# A minibinder for the polymerase V autoproteolytic subunit

This site asks a binder to cover aromatic and aliphatic side chains while also meeting the serines, backbone groups and acidic residues around them. The target is the autoproteolytic subunit of bacterial translesion error-prone DNA polymerase V, and the starting design is an 86-residue minibinder that approaches it mainly with strands and loops.

Target sequence: MKLIPVTQQSPSQYPLFSQAVPAGFPSPADDYINEFIDLNEHLIKHPSATYFLRVTGSSMIDARIHEGDLVIVDSSLEAKEGDIVIATVDGDFTIKRLQLSPAPALLPMNSRMSPIYLKEGEELAIFGVVTFIVYKAL

Starting binder sequence: EEIEVNFFLDENGTPHVNVNYYDEDAGKYLFAKIKLIDVSKDDVKKLDKDYEKYDNEVKIEDGRVYFYIDGELRGEVPKSLTMYYN

The two are predicted to dock like this:
Amino acid sequence: MKLIPVTQQSPSQYPLFSQAVPAGFPSPADDYINEFIDLNEHLIKHPSATYFLRVTGSSMIDARIHEGDLVIVDSSLEAKEGDIVIATVDGDFTIKRLQLSPAPALLPMNSRMSPIYLKEGEELAIFGVVTFIVYKAL
Amino acid sequence: EEIEVNFFLDENGTPHVNVNYYDEDAGKYLFAKIKLIDVSKDDVKKLDKDYEKYDNEVKIEDGRVYFYIDGELRGEVPKSLTMYYN
């Protein structure tokens, strides 16, 4: 089974309400539909370099990323301090928060787990940067 | 030997290829993100769109992954910076 990016997509626009859904009392006077969204365009900036992955394990629960969640990963982005990344640990994929200062490390977002520090002169093997997390509410 | 390739430019305009290759010696798929050498950024879209028209090849030797287009070396990465999966 090969990792295959999103390389082909068709335009699909759907109505998007222009008003935020309030947490309190509703406002009946507002116009509710005056925009459109194409989720492929919204979520996928670089199709040839974008992948959809399932999360396994619990290393990112403090970032509200749970097992079974879908993450959208862009391999063309340069990873920065604090980004959530897909990286290698001993040749296996892992999802971690990137630390560059004070020293390079891959940080779990789970207080029960330990950082992975890189040895001096060792390069980070970053597959890509997580741009979106899709959480199924049901 | 089956290989899948996806060519792209990173944020700095640098050509790259993502390679998926079945490594028969390991019995696993290998994924590698490889910075391309001697590839013009203006050619990347064509390389990606028309990938079947080129002879894209991977060789794994001495702990390194080498990537070729039409017999010419176009990139390499240490095997330790690649990702195996099933």

All structures and binding outcomes here are predictions drawn from a modeled interface, not measurements. Each trial makes substitutions in the current lead, the best binder so far, and is compared with it.

## The C-terminal loop

Trial 1 combines M83→F and Y85→F. Binder M83 lies against target A87, T88, F93 and F127, while Y85 touches target K2, L3 and F93 and hydrogen-bonds to the L3 backbone. The pair is computed to be neutral and is not kept. F83 trades target A87 for A125, and F85 retains only F93. Binder N20 and Y29 also lose contacts with the target's N-terminus, which suggests that this attachment is dispensable or that its loss is offset.

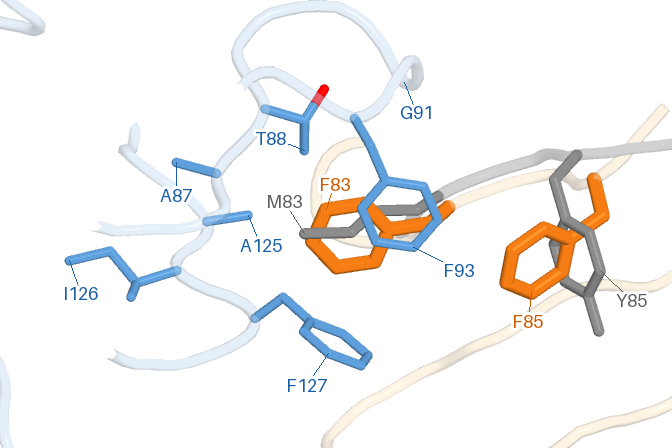
M83→F and Y85→F near target T88, F93, A125 and F127, with old side chains in gray, new ones in orange and target residues in blue. Throughout, dashed lines are the polar contacts of just the one model drawn; the text goes by what most predictions agree on, which may be fewer bonds.

Trial 2 makes L81→D, replacing a leucine that rests on target E123 and A125. The computed result is essentially unchanged, so the starting design remains the current lead. D81 keeps A125, leaves E123 and forms a backbone hydrogen bond to target T88. A hydrophobic side chain appears unnecessary here.

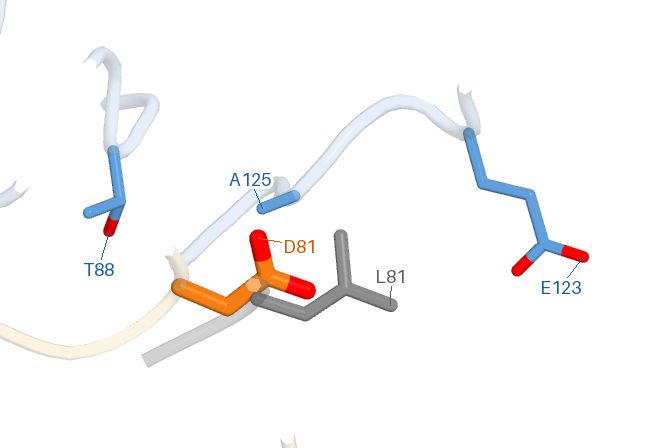
L81→D beside target T88, E123 and A125.

## The strand face and its surroundings

Trial 3 tests F31→Y on the third strand, where phenylalanine sits against target L3, Y51 and F127. The substitution is computed to be unfavorable and is dropped. The model gives no reliable placement for the binder. Plausibly, this largely nonpolar patch has neither room nor a suitable partner for the added hydroxyl.

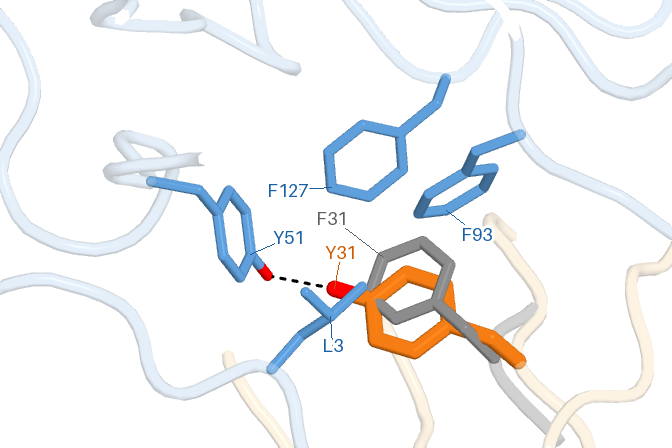
F31→Y among target L3, Y51, F93 and F127.

Trial 4 joins F8→V and D10→N on the first strand with Y84→F and Y85→R in the C-terminal loop. F8 covers target A49, S75 and S76, and D10 grazes S76. Y84 shares a backbone hydrogen bond with target G91, and Y85 touches target K2, L3 and F93. Together they are computed to be unfavorable, and none is kept. No dependable complex emerges. Valine may cover too little surface, or arginine may repel target K2, but the effects cannot be separated.

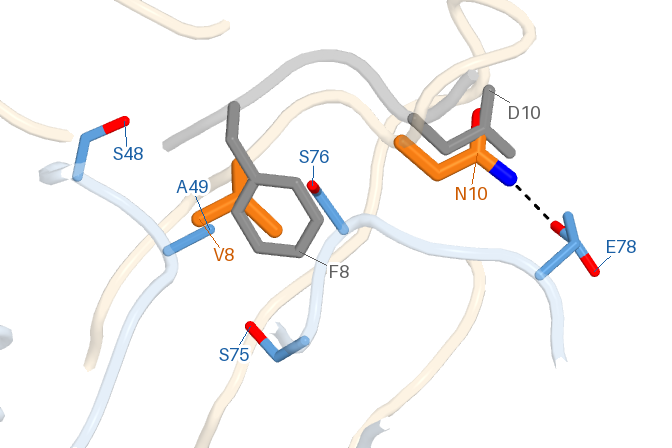
F8→V and D10→N near target A49, S75, S76 and E78.

Trial 5 pairs D48→A with Y85→F. D48, on the binder's helix, hydrogen-bonds to target S48, while Y85 spans the target's N-terminus and F93. The effect is computed to be neutral, and the current lead stands. A48 has no stable target contact, and F85 touches target M1 and F93. The lost hydrogen bonds may matter little, or new contacts from binder D10, N12 and N18 may compensate.

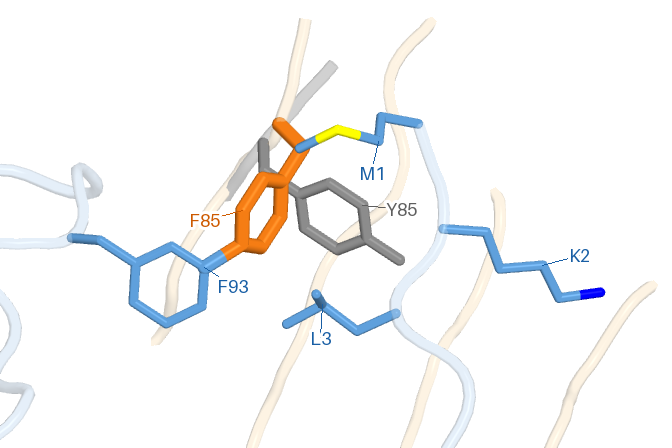
Y85→F beside target M1, K2, L3 and F93.

Trial 6 introduces E11→Q and N18→Q. Loop residue E11 hydrogen-bonds to the backbones of target S76 and E78, touches L77 and sits near the negative charge of E78. N18, on the second strand, hydrogen-bonds to target Y51 and S75. This combination is computed to be strongly unfavorable and is discarded. The binder cannot be placed with confidence. The extra methylene at position 18 could misalign its amide, although this trial isolates neither substitution.

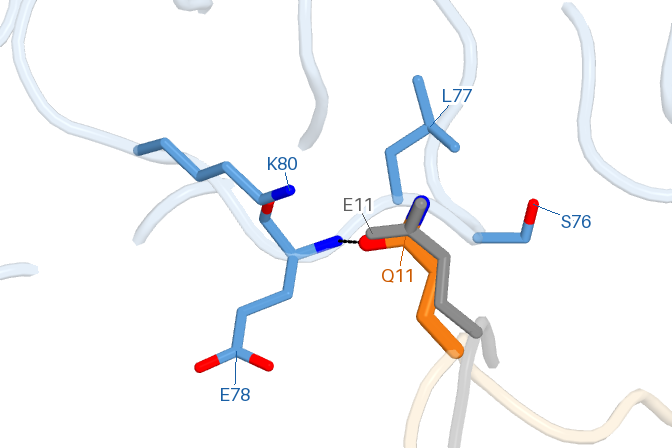
E11→Q near target S76, L77 and E78.

Trial 7 makes N6→K on the first strand, where asparagine touches target P5. The prediction is about level with the current lead, which stays. K6 contacts target S48 instead, the salt bridge from binder E4 to target K2 disappears, and binder N20 releases K2 and L3. Again, these N-terminal contacts seem to carry little weight.

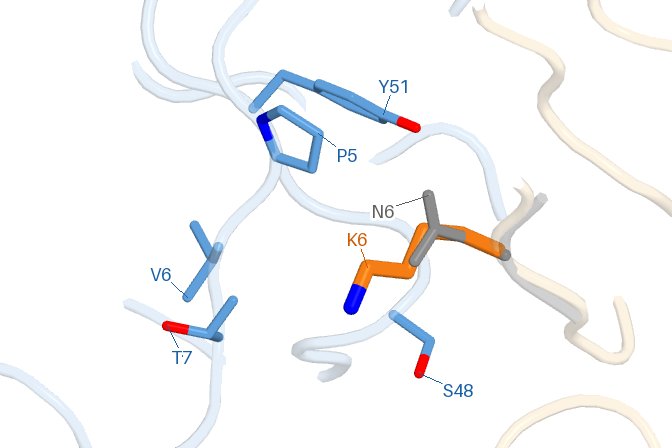
N6→K with target P5, S48 and Y51.

Trial 8 tests F31→L, replacing the ring that meets target L3, Y51 and F127. The substitution is computed to be favorable, and this design becomes the current lead. L31 keeps the same partners, binder N18 now also rests against target Y51 and F127, and binder N12 hydrogen-bonds to target E78. Of these gains, only the N18 contact with F127 is absent from the earlier neutral trials. A smaller nonpolar residue may let the sheet settle more closely on the aromatic patch, which also fits the result with the larger, more polar tyrosine.

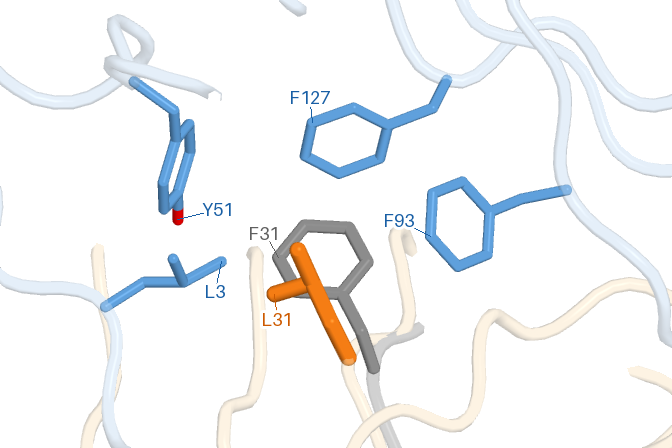
F31→L among target L3, Y51, F93 and F127.

Trial 9 combines F7→H, D10→K, E11→S and L31→F. F7 brushes target S48, D10 touches target S76, E11 follows the target loop from S76 to E78, and L31 covers target L3, Y51 and F127. Computed to be strongly unfavorable, the set is not carried forward. No reliable bound arrangement is found. Restoring phenylalanine presumably gives up the benefit of leucine, but the size of the loss suggests that other substitutions contribute.

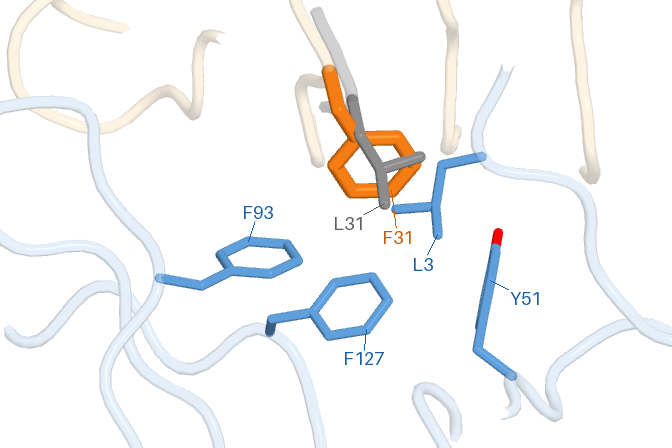
L31→F beside target L3, Y51, F93 and F127.

## The helix and the flanking contacts

Trial 10 applies D48→N to the helix residue that hydrogen-bonds to target S48. It is computed to be neutral, so D48 stays. Asparagine only skims S48, and binder E4, N6 and N12 lose some peripheral contacts. Taken with the alanine variant, this suggests that the helix's hydrogen bond is optional.

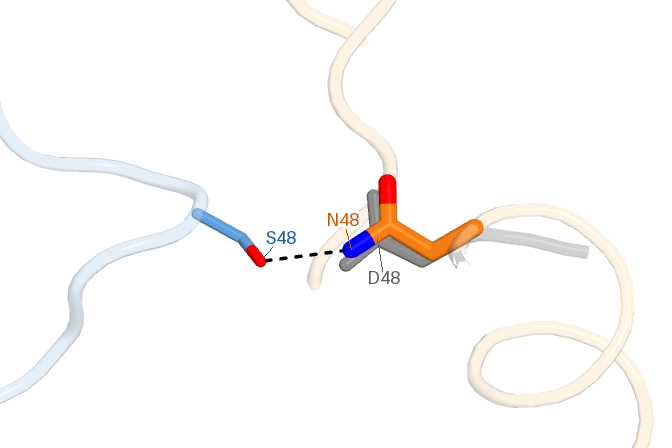
D48→N next to target S48.

Trial 11 makes F8→Y and Y85→A. F8 lies on target A49, S75 and S76. In the current lead, Y85 covers target M1, K2 and L3 and hydrogen-bonds to the M1 and L3 backbones. The pair is computed to be strongly unfavorable and is set aside. The model yields no trustworthy complex. A hydroxyl may crowd position 8, and alanine removes the ring that the tolerated F85 preserves, so either or both could be responsible.

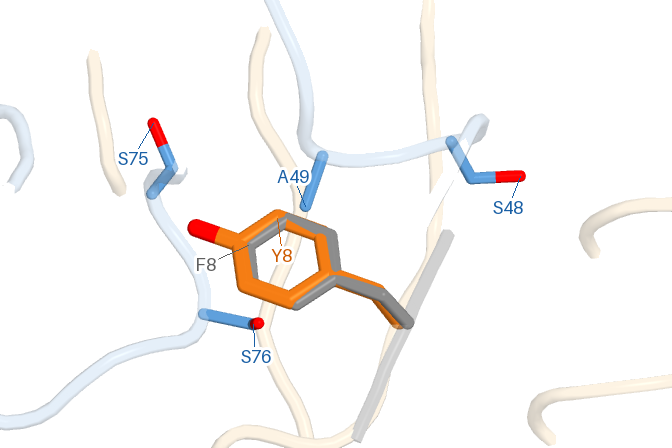
F8→Y near target S48, A49, S75 and S76.

Trial 12 brings together N6→K, E11→A, N20→Y and L81→G. N6 touches target P5 and S48, E11 holds the target loop at S76 to E78, and N20 lightly meets target K2 and L3. L81 rests on target E123 and A125, with a backbone hydrogen bond to T88. The outcome is computed to be strongly unfavorable, leaving the current lead in place. The binder's position is too uncertain for its contacts to be read. Since N6→K alone is neutral in the starting design, likelier causes are the shortened side chain at 11, the bulk at 20 or the flexibility at 81.

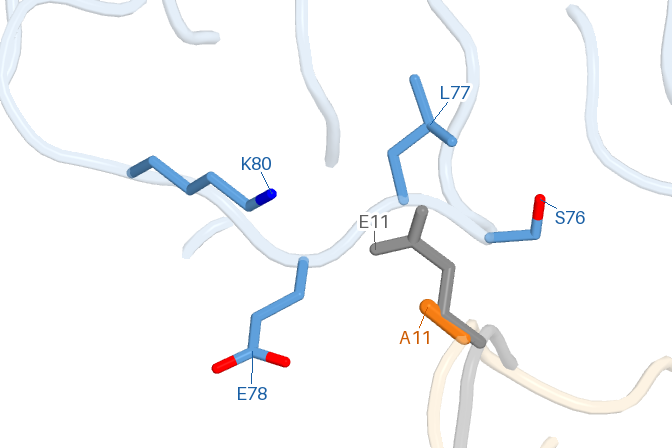
E11→A beside target S76, L77 and E78.

## The loops facing the acidic edges

Trial 13 pairs E11→Q with M83→A. E11 hydrogen-bonds to the target loop at S76 to E78 while placing its charge near that of E78, and M83 touches target T88, F93 and F127. The pair is computed to be favorable, and both enter the current lead. Q11 preserves the hydrogen bonds and the contact with target L77 without the like-charge encounter. A83 touches target T88, D92 and F93. Relief of repulsion is a reasonable explanation, though the smaller residue at 83 may also help. The result points toward N18→Q as the difficulty in trial 6, with the caution that the backgrounds differ.

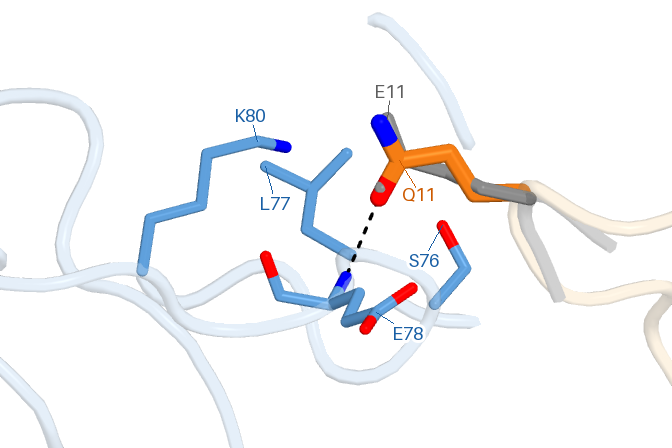
E11→Q alongside target S76, L77 and E78.

Trial 14 tests Y84→F alone, at a residue whose backbone hydrogen-bonds to that of target G91. Removing the hydroxyl is computed to be unfavorable, and the substitution is dropped. F84 makes the same backbone bond, so the contacts do not explain the loss.

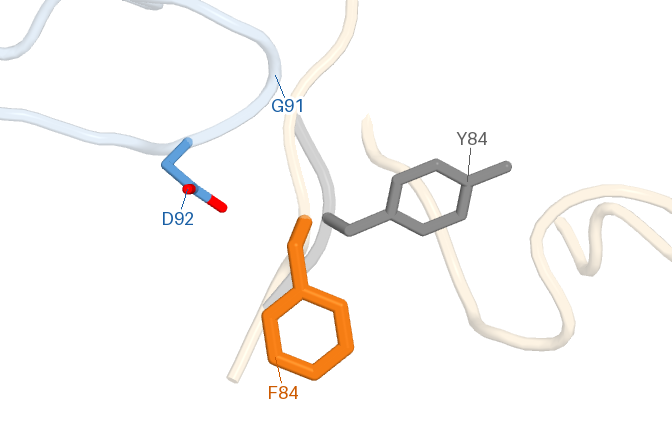
Y84→F near target G91 and D92.

Trial 15 makes N18→D and L81→E. N18 hydrogen-bonds to target Y51 and S75 and lies against Y51 and F127, while L81 touches target E123 and A125. The two are computed to be strongly unfavorable, and neither is kept. D18 retains the asparagine's contacts, but probably pays to shed water from a charge next to aromatic rings. E81 keeps target A125 and brings its charge close to E123, an encounter not seen with the shorter aspartate in trial 2. Either cost could dominate.

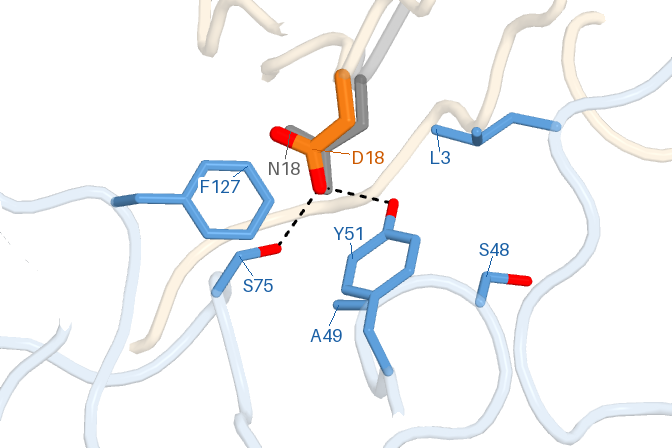
N18→D among target Y51, S75 and F127.

Trial 16 combines D10→S, L81→Q, T82→V and Y84→A. D10 touches target S76, L81 rests on target E123 and A125, T82 grazes target T88 and G91, and Y84 makes the backbone bond to G91. The set is computed to be favorable and becomes the current lead. Q81 keeps target A125 and forms a backbone hydrogen bond to T88, while binder N12 gains contact with target E78. S10, V82 and A84 make only glancing contacts, and the G91 bond is gone. Removing another negative charge near target E78 may help, but no single substitution can be credited. Tyrosine at 84 is evidently not required in this setting.

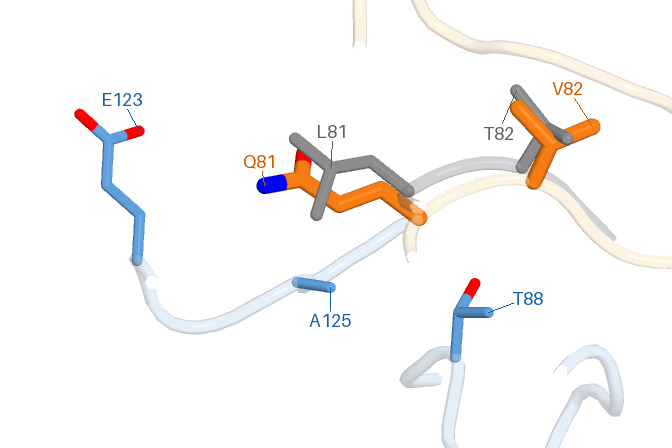
L81→Q and T82→V beside target T88, E123 and A125.

## The whole interface

The design from trial 16 is the best overall, carrying D10→S, E11→Q, F31→L, L81→Q, T82→V, M83→A and Y84→A. It is computed to be far more favorable than the starting design, and its interface is predicted with confidence.

Final binder sequence: EEIEVNFFLSQNGTPHVNVNYYDEDAGKYLLAKIKLIDVSKDDVKKLDKDYEKYDNEVKIEDGRVYFYIDGELRGEVPKSQVAAYN

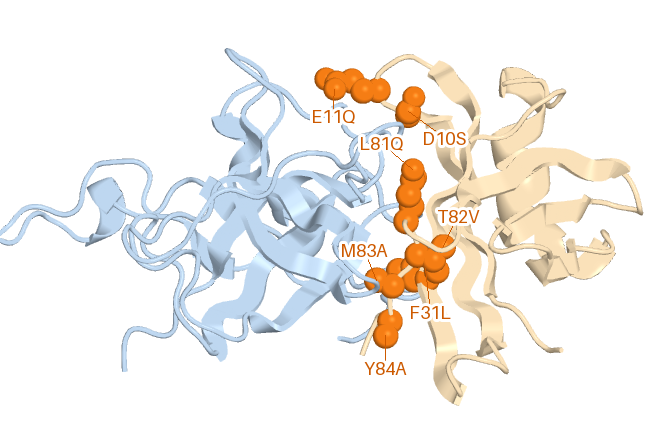
The final complex, with the target in pale blue, the binder in pale orange and side chains that differ from the start as orange spheres.

The predictions favor a binder whose sheet fits closely over target Y51 and F127. The clearest evidence is at binder position 31, where a moderately sized nonpolar residue does best: leucine is preferred to phenylalanine, and phenylalanine to tyrosine. Beside it, position 18 appears to suit a short, neutral amide that can hydrogen-bond to target Y51 and S75, and position 8 a phenyl ring over target A49, S75 and S76. Both inferences rest on combined substitutions. Binder K33 hydrogen-bonds to the backbones of target S75, I126 and F127, but its importance is untested.

At the edges, the predictions favor uncharged polar residues at binder positions 10, 11 and 81, with position 11 keeping its hydrogen bonds to the target backbone. Alanine is accommodated at 83 and 84, positions 6 and 48 tolerate the changes tried, and every favorable or neutral design retains an aromatic ring at 85. The substitutions to avoid on direct evidence are tyrosine at 31 and phenylalanine at 84. Less certainly, the predictions also argue against replacing F8, lengthening or charging N18, and letting a binder carboxylate reach target E78 or E123.